The target is the bacterial Immunity protein 27 of a polymorphic toxin system: MKLKSEETKLIGNWIFDNEKIITDPVSERINYLIKNYLIKIKTDESGWDILYQDIEDKRYWELIFSQSNLQGGGPPSLLSIDETIAKKKYNILNK

The starting antibody Fv, numbered sequentially along each chain, is: VH: EVQLVQSGAEVKKPGESLRISCKGSGYTFTRHEISWVRQMPGKGLEWMGRIDPSDSETNYSPSFQGHVTLSADKSISTAYLQWSSLKASDTAIYYCARIGQNLGQTLDSWGQGTLVTVSS VL: DIQMTQSPSSLSASVGDRVTITCRASQSVKSAVNWYQQKPGKAPKLLIYAALWLESGVPSRFSGRLSGTDFTLTISSLQPEDFATYYCQQSNYYPHTFGQGTKVEIK

Here is the predicted structure of the unmutated complex.
């Protein structure tokens, strides 16, 4: 269940069942990681994008919904970002 | 176990000040934002605003901007909702709620509510 | 501000009925809609988060659905403990507005 050092992105996908959206295994893994493993650091100025940190390797991860062509902005994506980008986007100083 | 315990009921007159409290326990207080929600008698839920206890950053609903102040004392894991001058229309139940660590930015734990009665 | 228009405002139903409550956002809120249950004299309780996920400890008869800006809460077989008021809330943009509520009553 932990993130592997070679993983840099988890991209969820919607599964459609008679026009009903259901979640895929990657979206369920993203939900699990943010609830049980990752440490929430800050939300962005919009209040929707969220910065997390992996406590073991200190990498920053952001939760976004970037597939705007899909219903509900698409499924969740969890993306590793470098520290400089994280500090600027989420307005953190030495967190 | 996550708990939010609010201060007790208040009876006040218009023009008086008031600060009510919300003490969190069972979690790391500074890792979760606190929202305040008003419920007027017989009415629905109204989002008032939120505070990030780690740096005191706030956002207010326009309906409450300038009327209430949110604050937090992270050394005692406590958030506050404050009025400098109460109105009779402030009579309501006020809830604090924690923003959970999940996909929805949800209010996953709620205080028991504080009844504030403002009457002449 | 984003309006969350909930319908119906009240409904009467019997134990065992399938109940559907709809919430419409005035603009896109992605999937950032949460559902709460409130019983008289009690604080609200989270049921569904991010439109689709069931909160831990919530019975599987509760489910959520989204289609564009329309969101639904469904109770597949109503139980005596489900008679309550239900609220949707969007959390994509500040302020995190609630719907006006739907009171579910015994028929």
């Amino acid at each position: 269940m932990k993130l592997k050092s070679e993983e840099t992105k988890l991209i969820g996908n919607w599964i459609f069942d008679n026009e009903k959206i259901i979640t895929d295994p990657v979206s369920e893994r993203i939900n699990y990681l943010i609830k049980n493993y990752l440490i929430k650091i800050k939300t962005d100025e919009s209040g929707w994008d969220i910065l997390y940190q992996d406590i073991e390797d200190k990498r920053y991860w952001e939760l976004i919904f970037s597939q705007s062509n899909l219903q509900g902005g698409g499924p969740p994506s969890l993306l590793s970002i470098d520290e400089t980008i994280a500090k600027k986007k989420y307005n953190i100083l030495n967190k | 176990e996550v708990q939010l315990v609010q201060s007790g009921a208040e009876v006040k007159k218009p023009g008086e000040s008031l600060r009510i409290s919300c003490k969190g326990s069972g979690y790391t207080f500074t890792r979760h934002e606190i929202s305040w929600v008003r419920q007027m008698p017989g009415k629905g839920l109204e989002w008032m605003g939120r505070i990030d206890p780690s740096d005191s950053e706030t956002n207010y609903s326009p309906s409450f901007q300038g009327h209430v102040t949110l604050s937090a004392d992270k050394s005692i894991s406590t958030a506050y909702l404050q009025w400098s001058s109460l109105k009779a229309s402030d009579t309501a139940i006020y809830y604090c709620a924690r923003i959970g660590q999940n996909l929805g930015q949800t209010l996953d734990s709620w205080g028991q509510g504080t009844l504030v009665t403002v009457s002449s | 501000d984003i309006q969350m228009t909930q319908s119906p405002s009240s409904l009467s139903a019997s134990v065992g009925d399938r109940v559907t409550i709809t919430c419409r956002a005035s603009q896109s809120v992605k999937s950032a809609v949460n559902w709460y249950q409130q019983k008289p004299g009690k604080a609200p309780k989270l049921l569904i988060y991010a439109a689709l996920w069931l909160e831990s400890g919530v019975p599987s008869r509760f489910s959520g659905r989204l289609s564009g800006t329309d969101f639904t809460l469904t109770i597949s077989s109503l139980q005596p403990e489900d008679f309550a008021t239900y609220y949707c809330q969007q959390s994509n943009y500040y302020p995190h507005t609630f719907g006006q509520g739907t009171k579910v009553e015994i028929k």

All structures and binding outcomes here are computed rather than measured.

## Candidate 1

Light-chain E55 forms a salt bridge with target K35. Does swapping E to V at position 55 give the target a stronger predicted partner than the reference, currently the starting design?

No, a far weaker one. No reliable pose emerges, possibly because valine cannot pair with the lysine's charge.

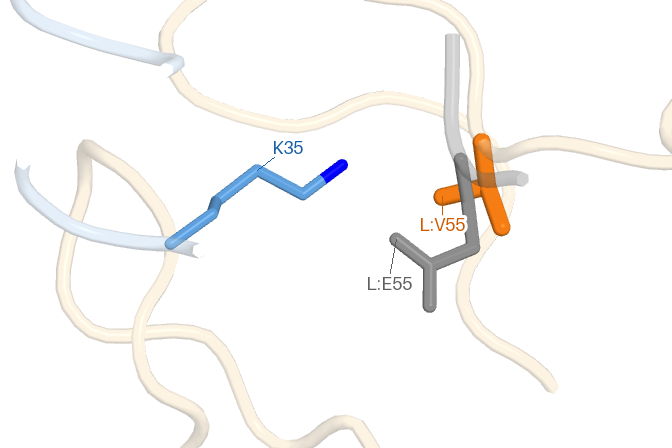
Light-chain E to V at position 55 near target K35, with the old side chain gray, the new one orange and target residues blue. Dashes in these pictures mark polar contacts in a single prediction; the description keeps to bonds found in a majority of the models.

## Candidate 2

Heavy-chain G104 grazes target W48. Does G to A at position 104 leave predicted binding unchanged?

Yes, essentially unchanged. Alanine finds no lasting contact, and its neighbors gain some packing and lose some. The reference stays.

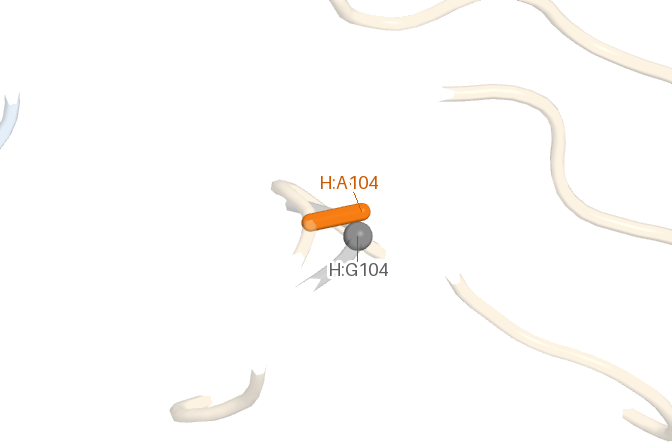
Heavy-chain G to A at position 104, with no target residue close enough to draw.

## Candidate 3

Light-chain Y94 rests against target G47. Does Y to F at position 94 leave predicted affinity intact?

Yes, it is about the same, and the reference stays. Phenylalanine keeps the contact, suggesting that the hydroxyl adds little.

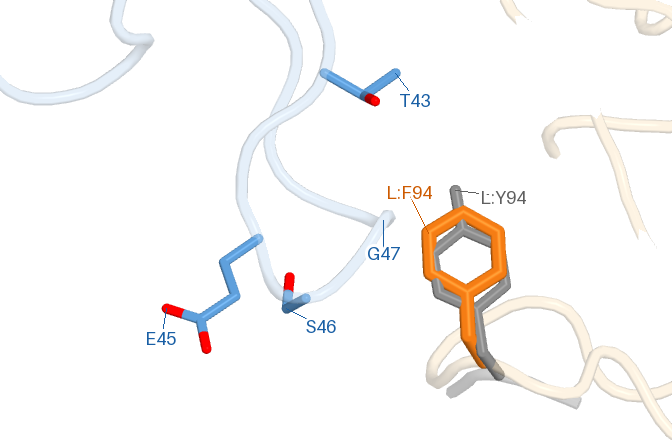
Light-chain Y to F at position 94, beside target T43, E45, S46 and G47.

## Candidate 4

Heavy-chain L103 nestles among target N31, I34, L63 and P76. How does L to F at position 103 look for predicted binding?

Unremarkable, with little change, so the reference stays. The ring also reaches target I30 and F65 in this largely hydrophobic patch, but lost light-chain contacts may offset that.

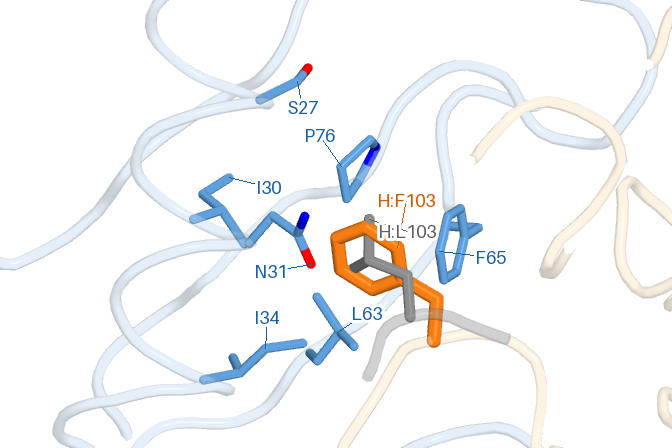
Heavy-chain L to F at position 103, among target I30, N31, I34, L63, F65 and P76.

## Candidate 5

Light-chain K30 touches target W48 and G73 and hydrogen-bonds to the F65 backbone, while light-chain Y49 packs against and hydrogen-bonds to target N31. Do K to R at position 30 and Y to K at position 49 make a stronger predicted partner?

No, a far weaker one, with no dependable pose. Either swap could be responsible.

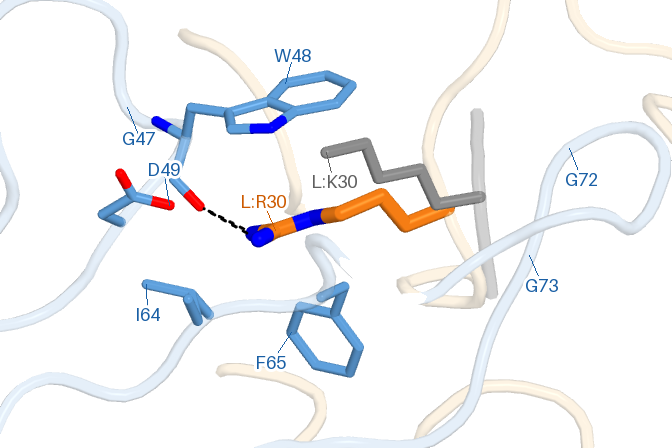
Light-chain K to R at position 30, near target W48, F65, G72 and G73.

## Candidate 6

Heavy-chain D52 forms a salt bridge with target K42. Light-chain W53 lies against target W14, T23, S27, E28 and N31, hydrogen-bonding to E28. Do D to Y at position 52 and W to Y at position 53 leave predicted binding unchanged?

No, it goes down. Heavy-chain Y52 only brushes target I41, and light-chain Y53 retains just T23. Both the lost charge pair and the smaller ring may contribute.

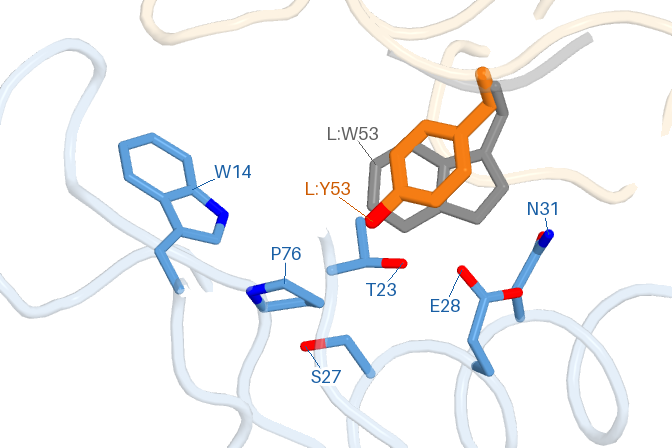
Light-chain W to Y at position 53, near target W14, T23, S27, E28 and N31.

## Candidate 7

Heavy-chain G104 skims target W48, and light-chain A32 packs against it. Do G to E at position 104 and A to R at position 32 leave predicted affinity intact?

No, it drops. Their contacts with W48 persist, but the pose shifts and heavy-chain Q101 loses its hydrogen bond to the target I34 backbone. One or both long, charged side chains may fit poorly.

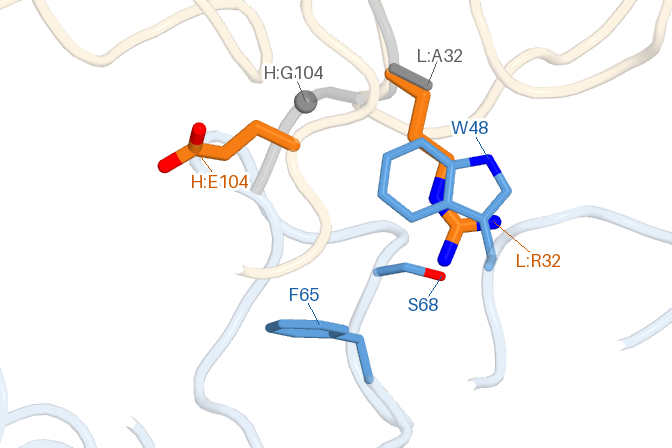
Light-chain A to R at position 32 and heavy-chain G to E at position 104, with the old binder laid onto the new pose near target W48, F65 and S68.

## Candidate 8

Heavy-chain N102 leans on target K35. How does N to I at position 102 look for predicted binding?

Very poor: it deteriorates sharply, and no reliable pose remains. A branched, nonpolar residue may suit the lysine or the loop's shape badly.

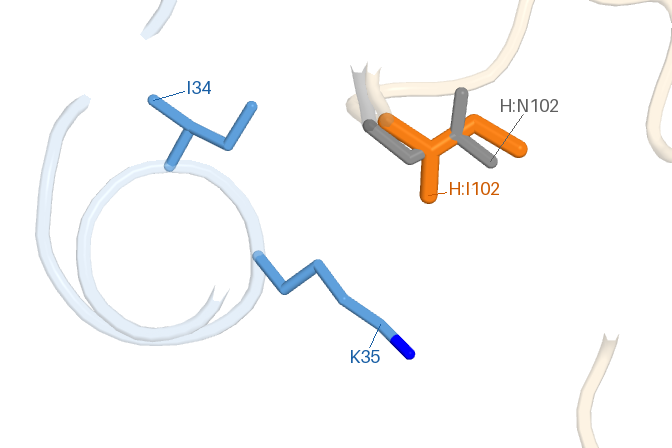
Heavy-chain N to I at position 102, beside target I34 and K35.

## Candidate 9

Light-chain Y49 hydrogen-bonds to target N31, and light-chain S91 lightly touches target G47 and W48. Do Y to W at position 49 and S to M at position 91 make a stronger predicted partner?

No, a far weaker one, without a trustworthy pose. Both swaps add bulk, so either might crowd the interface.

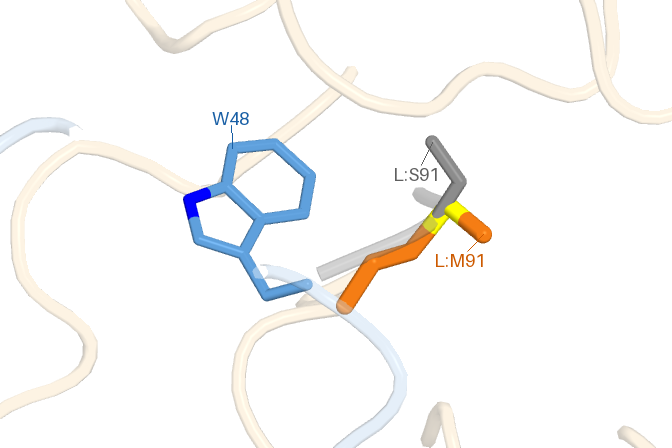
Light-chain S to M at position 91, beside target W48.

## Candidate 10

Light-chain S31 meets target G72 through packing and a backbone hydrogen bond, while light-chain Y49 bonds to target N31. Do S to A at position 31 and Y to F at position 49 leave predicted binding unchanged?

No, it goes down. Alanine keeps only the backbone bond, and phenylalanine hardly reaches target N31. Either missing hydroxyl could matter.

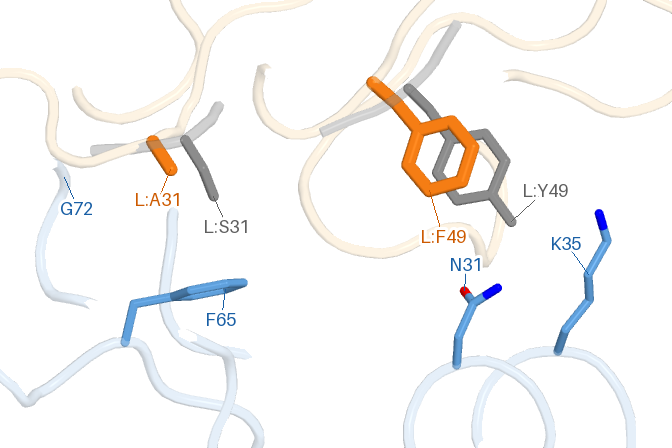
Light-chain S to A at position 31 and Y to F at position 49, near target N31, K35, F65 and G72.

## Candidate 11

Light-chain N92 sits against target W48. Does N to G at position 92 leave predicted affinity where it was?

No, it increases, and this becomes the reference. Glycine only skims target S46, G47 and W48, while light-chain K30 now bonds to the W48 backbone and packs against F65. Removing the side chain may let this region settle better.

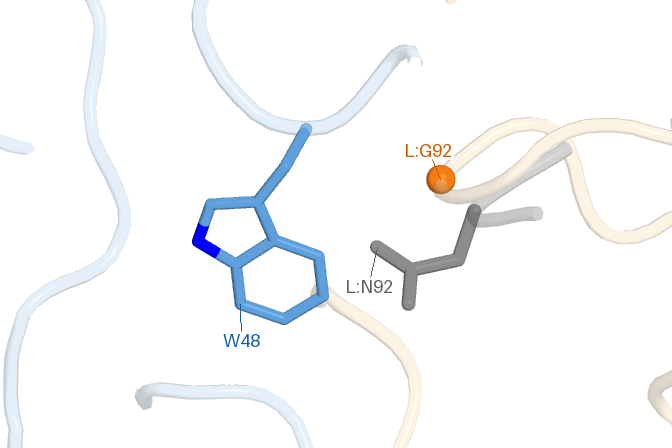
Light-chain N to G at position 92, beside target W48.

## Candidate 12

Light-chain Y49 still packs against and hydrogen-bonds to target N31. How does Y to W at position 49, on its own, look for predicted binding?

Very poor: it falls steeply. Tryptophan keeps the packing but loses the hydrogen bond. Every replacement tried here removes tyrosine's hydroxyl, which suggests that this bond matters.

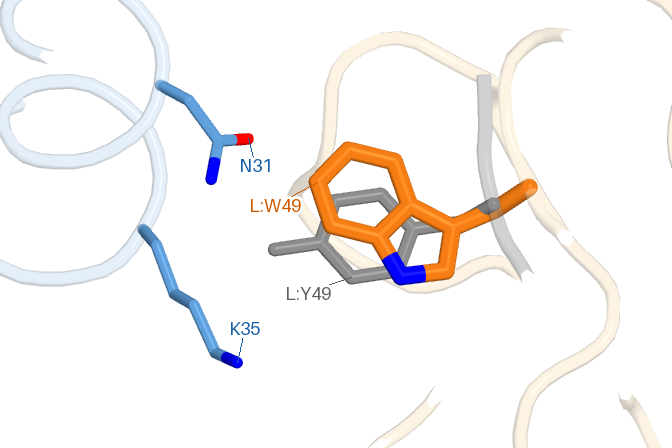
Light-chain Y to W at position 49, beside target N31 and K35.

## Candidate 13

Light-chain K30 touches target W48 and F65 and hydrogen-bonds to the backbones of W48 and G72. Does K to A at position 30 make a stronger predicted partner?

Yes, and it becomes the reference. Alanine gives up those bonds but packs against target W48, F65 and G73, while light-chain L66 and G68 gain contacts with target G72 and Q71. A small nonpolar group probably suits this aromatic surface better than a long, charged one.

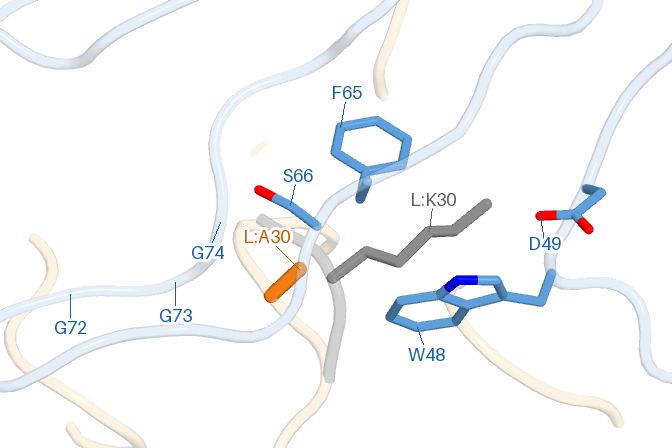
Light-chain K to A at position 30, near target W48, F65, G72 and G73.

## Candidate 14

Heavy-chain L103 contacts target N31, I34, L63 and P76. Does L to D at position 103 leave predicted binding unchanged?

No, it goes far down, with no credible pose. Since phenylalanine is tolerated, the likely problem is burying a charge in a hydrophobic patch.

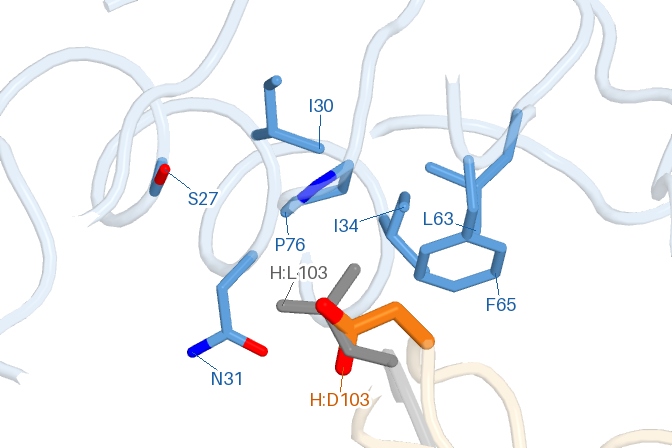
Heavy-chain L to D at position 103, among target N31, I34, L63, F65 and P76.

## Candidate 15

Light-chain A32 now has no consistent target contact, and light-chain Y93 rests on target W48. Do A to V at position 32 and Y to I at position 93 leave predicted affinity where it was?

No, it increases, and both swaps join the reference. Valine reaches target F65, isoleucine packs against S46 and W48, and heavy-chain E33 gains a salt bridge with target K40. Better hydrophobic fit is plausible, though neither swap can be credited alone.

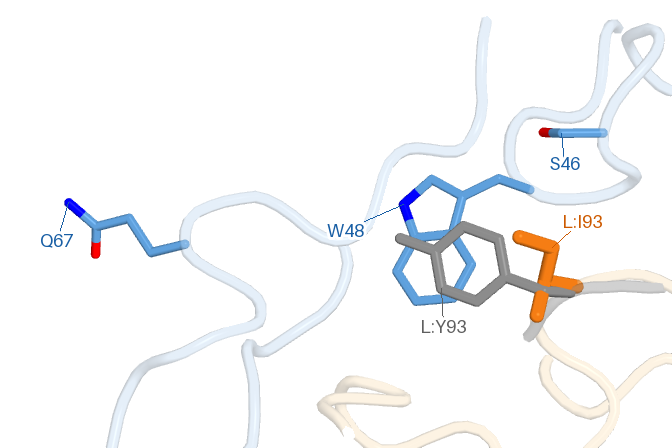
Light-chain Y to I at position 93, near target S46, W48 and Q67.

## Candidate 16

Light-chain Y94 now hydrogen-bonds to target T43 and the S46 backbone, and packs against S46 and G47. How does Y to F at position 94 look for predicted binding in this setting?

Unremarkable, with little change, so the reference stays. Phenylalanine trades the T43 bond for packing and keeps the rest, so the hydroxyl again seems dispensable.

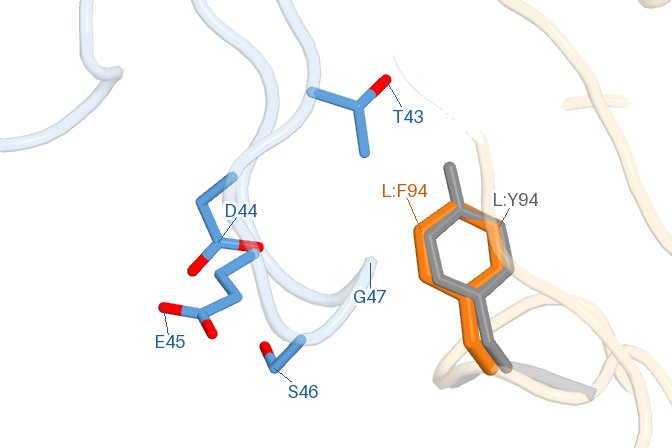
Light-chain Y to F at position 94, beside target T43, S46 and G47.

## What the target wants

The best design overall is candidate 15: VH: EVQLVQSGAEVKKPGESLRISCKGSGYTFTRHEISWVRQMPGKGLEWMGRIDPSDSETNYSPSFQGHVTLSADKSISTAYLQWSSLKASDTAIYYCARIGQNLGQTLDSWGQGTLVTVSS VL: DIQMTQSPSSLSASVGDRVTITCRASQSVASVVNWYQQKPGKAPKLLIYAALWLESGVPSRFSGRLSGTDFTLTISSLQPEDFATYYCQQSGIYPHTFGQGTKVEIK

It carries four light-chain swaps: K to A at position 30, A to V at 32, N to G at 92 and Y to I at 93. Its predicted binding is far better than the start's, with a confidently modelled interface.

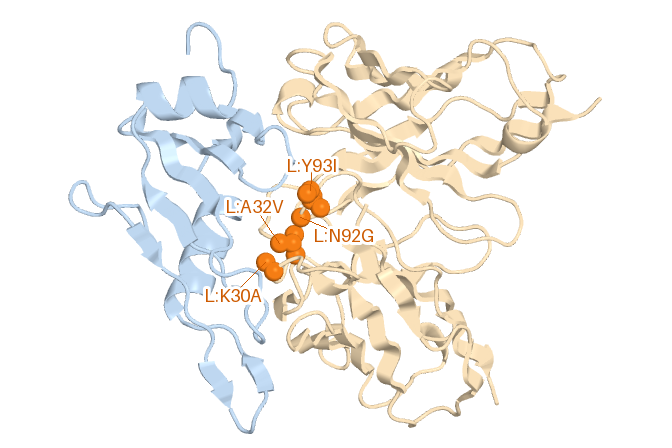
The final complex, with the target pale blue, the binder pale orange and the changed side chains as orange spheres.

Around target W48 and F65, the predictions favor compact, uncharged light-chain residues: alanine at 30, glycine at 92, and valine at 32 together with isoleucine at 93. They also favor leucine or phenylalanine at heavy-chain 103, against target I34, L63 and P76, and accept tyrosine or phenylalanine at light-chain 94.

The modelled interface further relies on light-chain Y49 bonding to target N31, light-chain W53 spanning target W14, T23 and E28, and polar heavy-chain N102 beside target K35. Heavy-chain Q101 and Q105 add hydrogen bonds, while acidic heavy-chain E33 meets target K40, and D52, D55 and E57 meet target K42.

The predictions argue against a negative charge at heavy-chain 103, isoleucine at heavy-chain 102 and replacing light-chain Y49. They also disfavor valine in place of light-chain E55, although its salt bridge does not appear in the final model.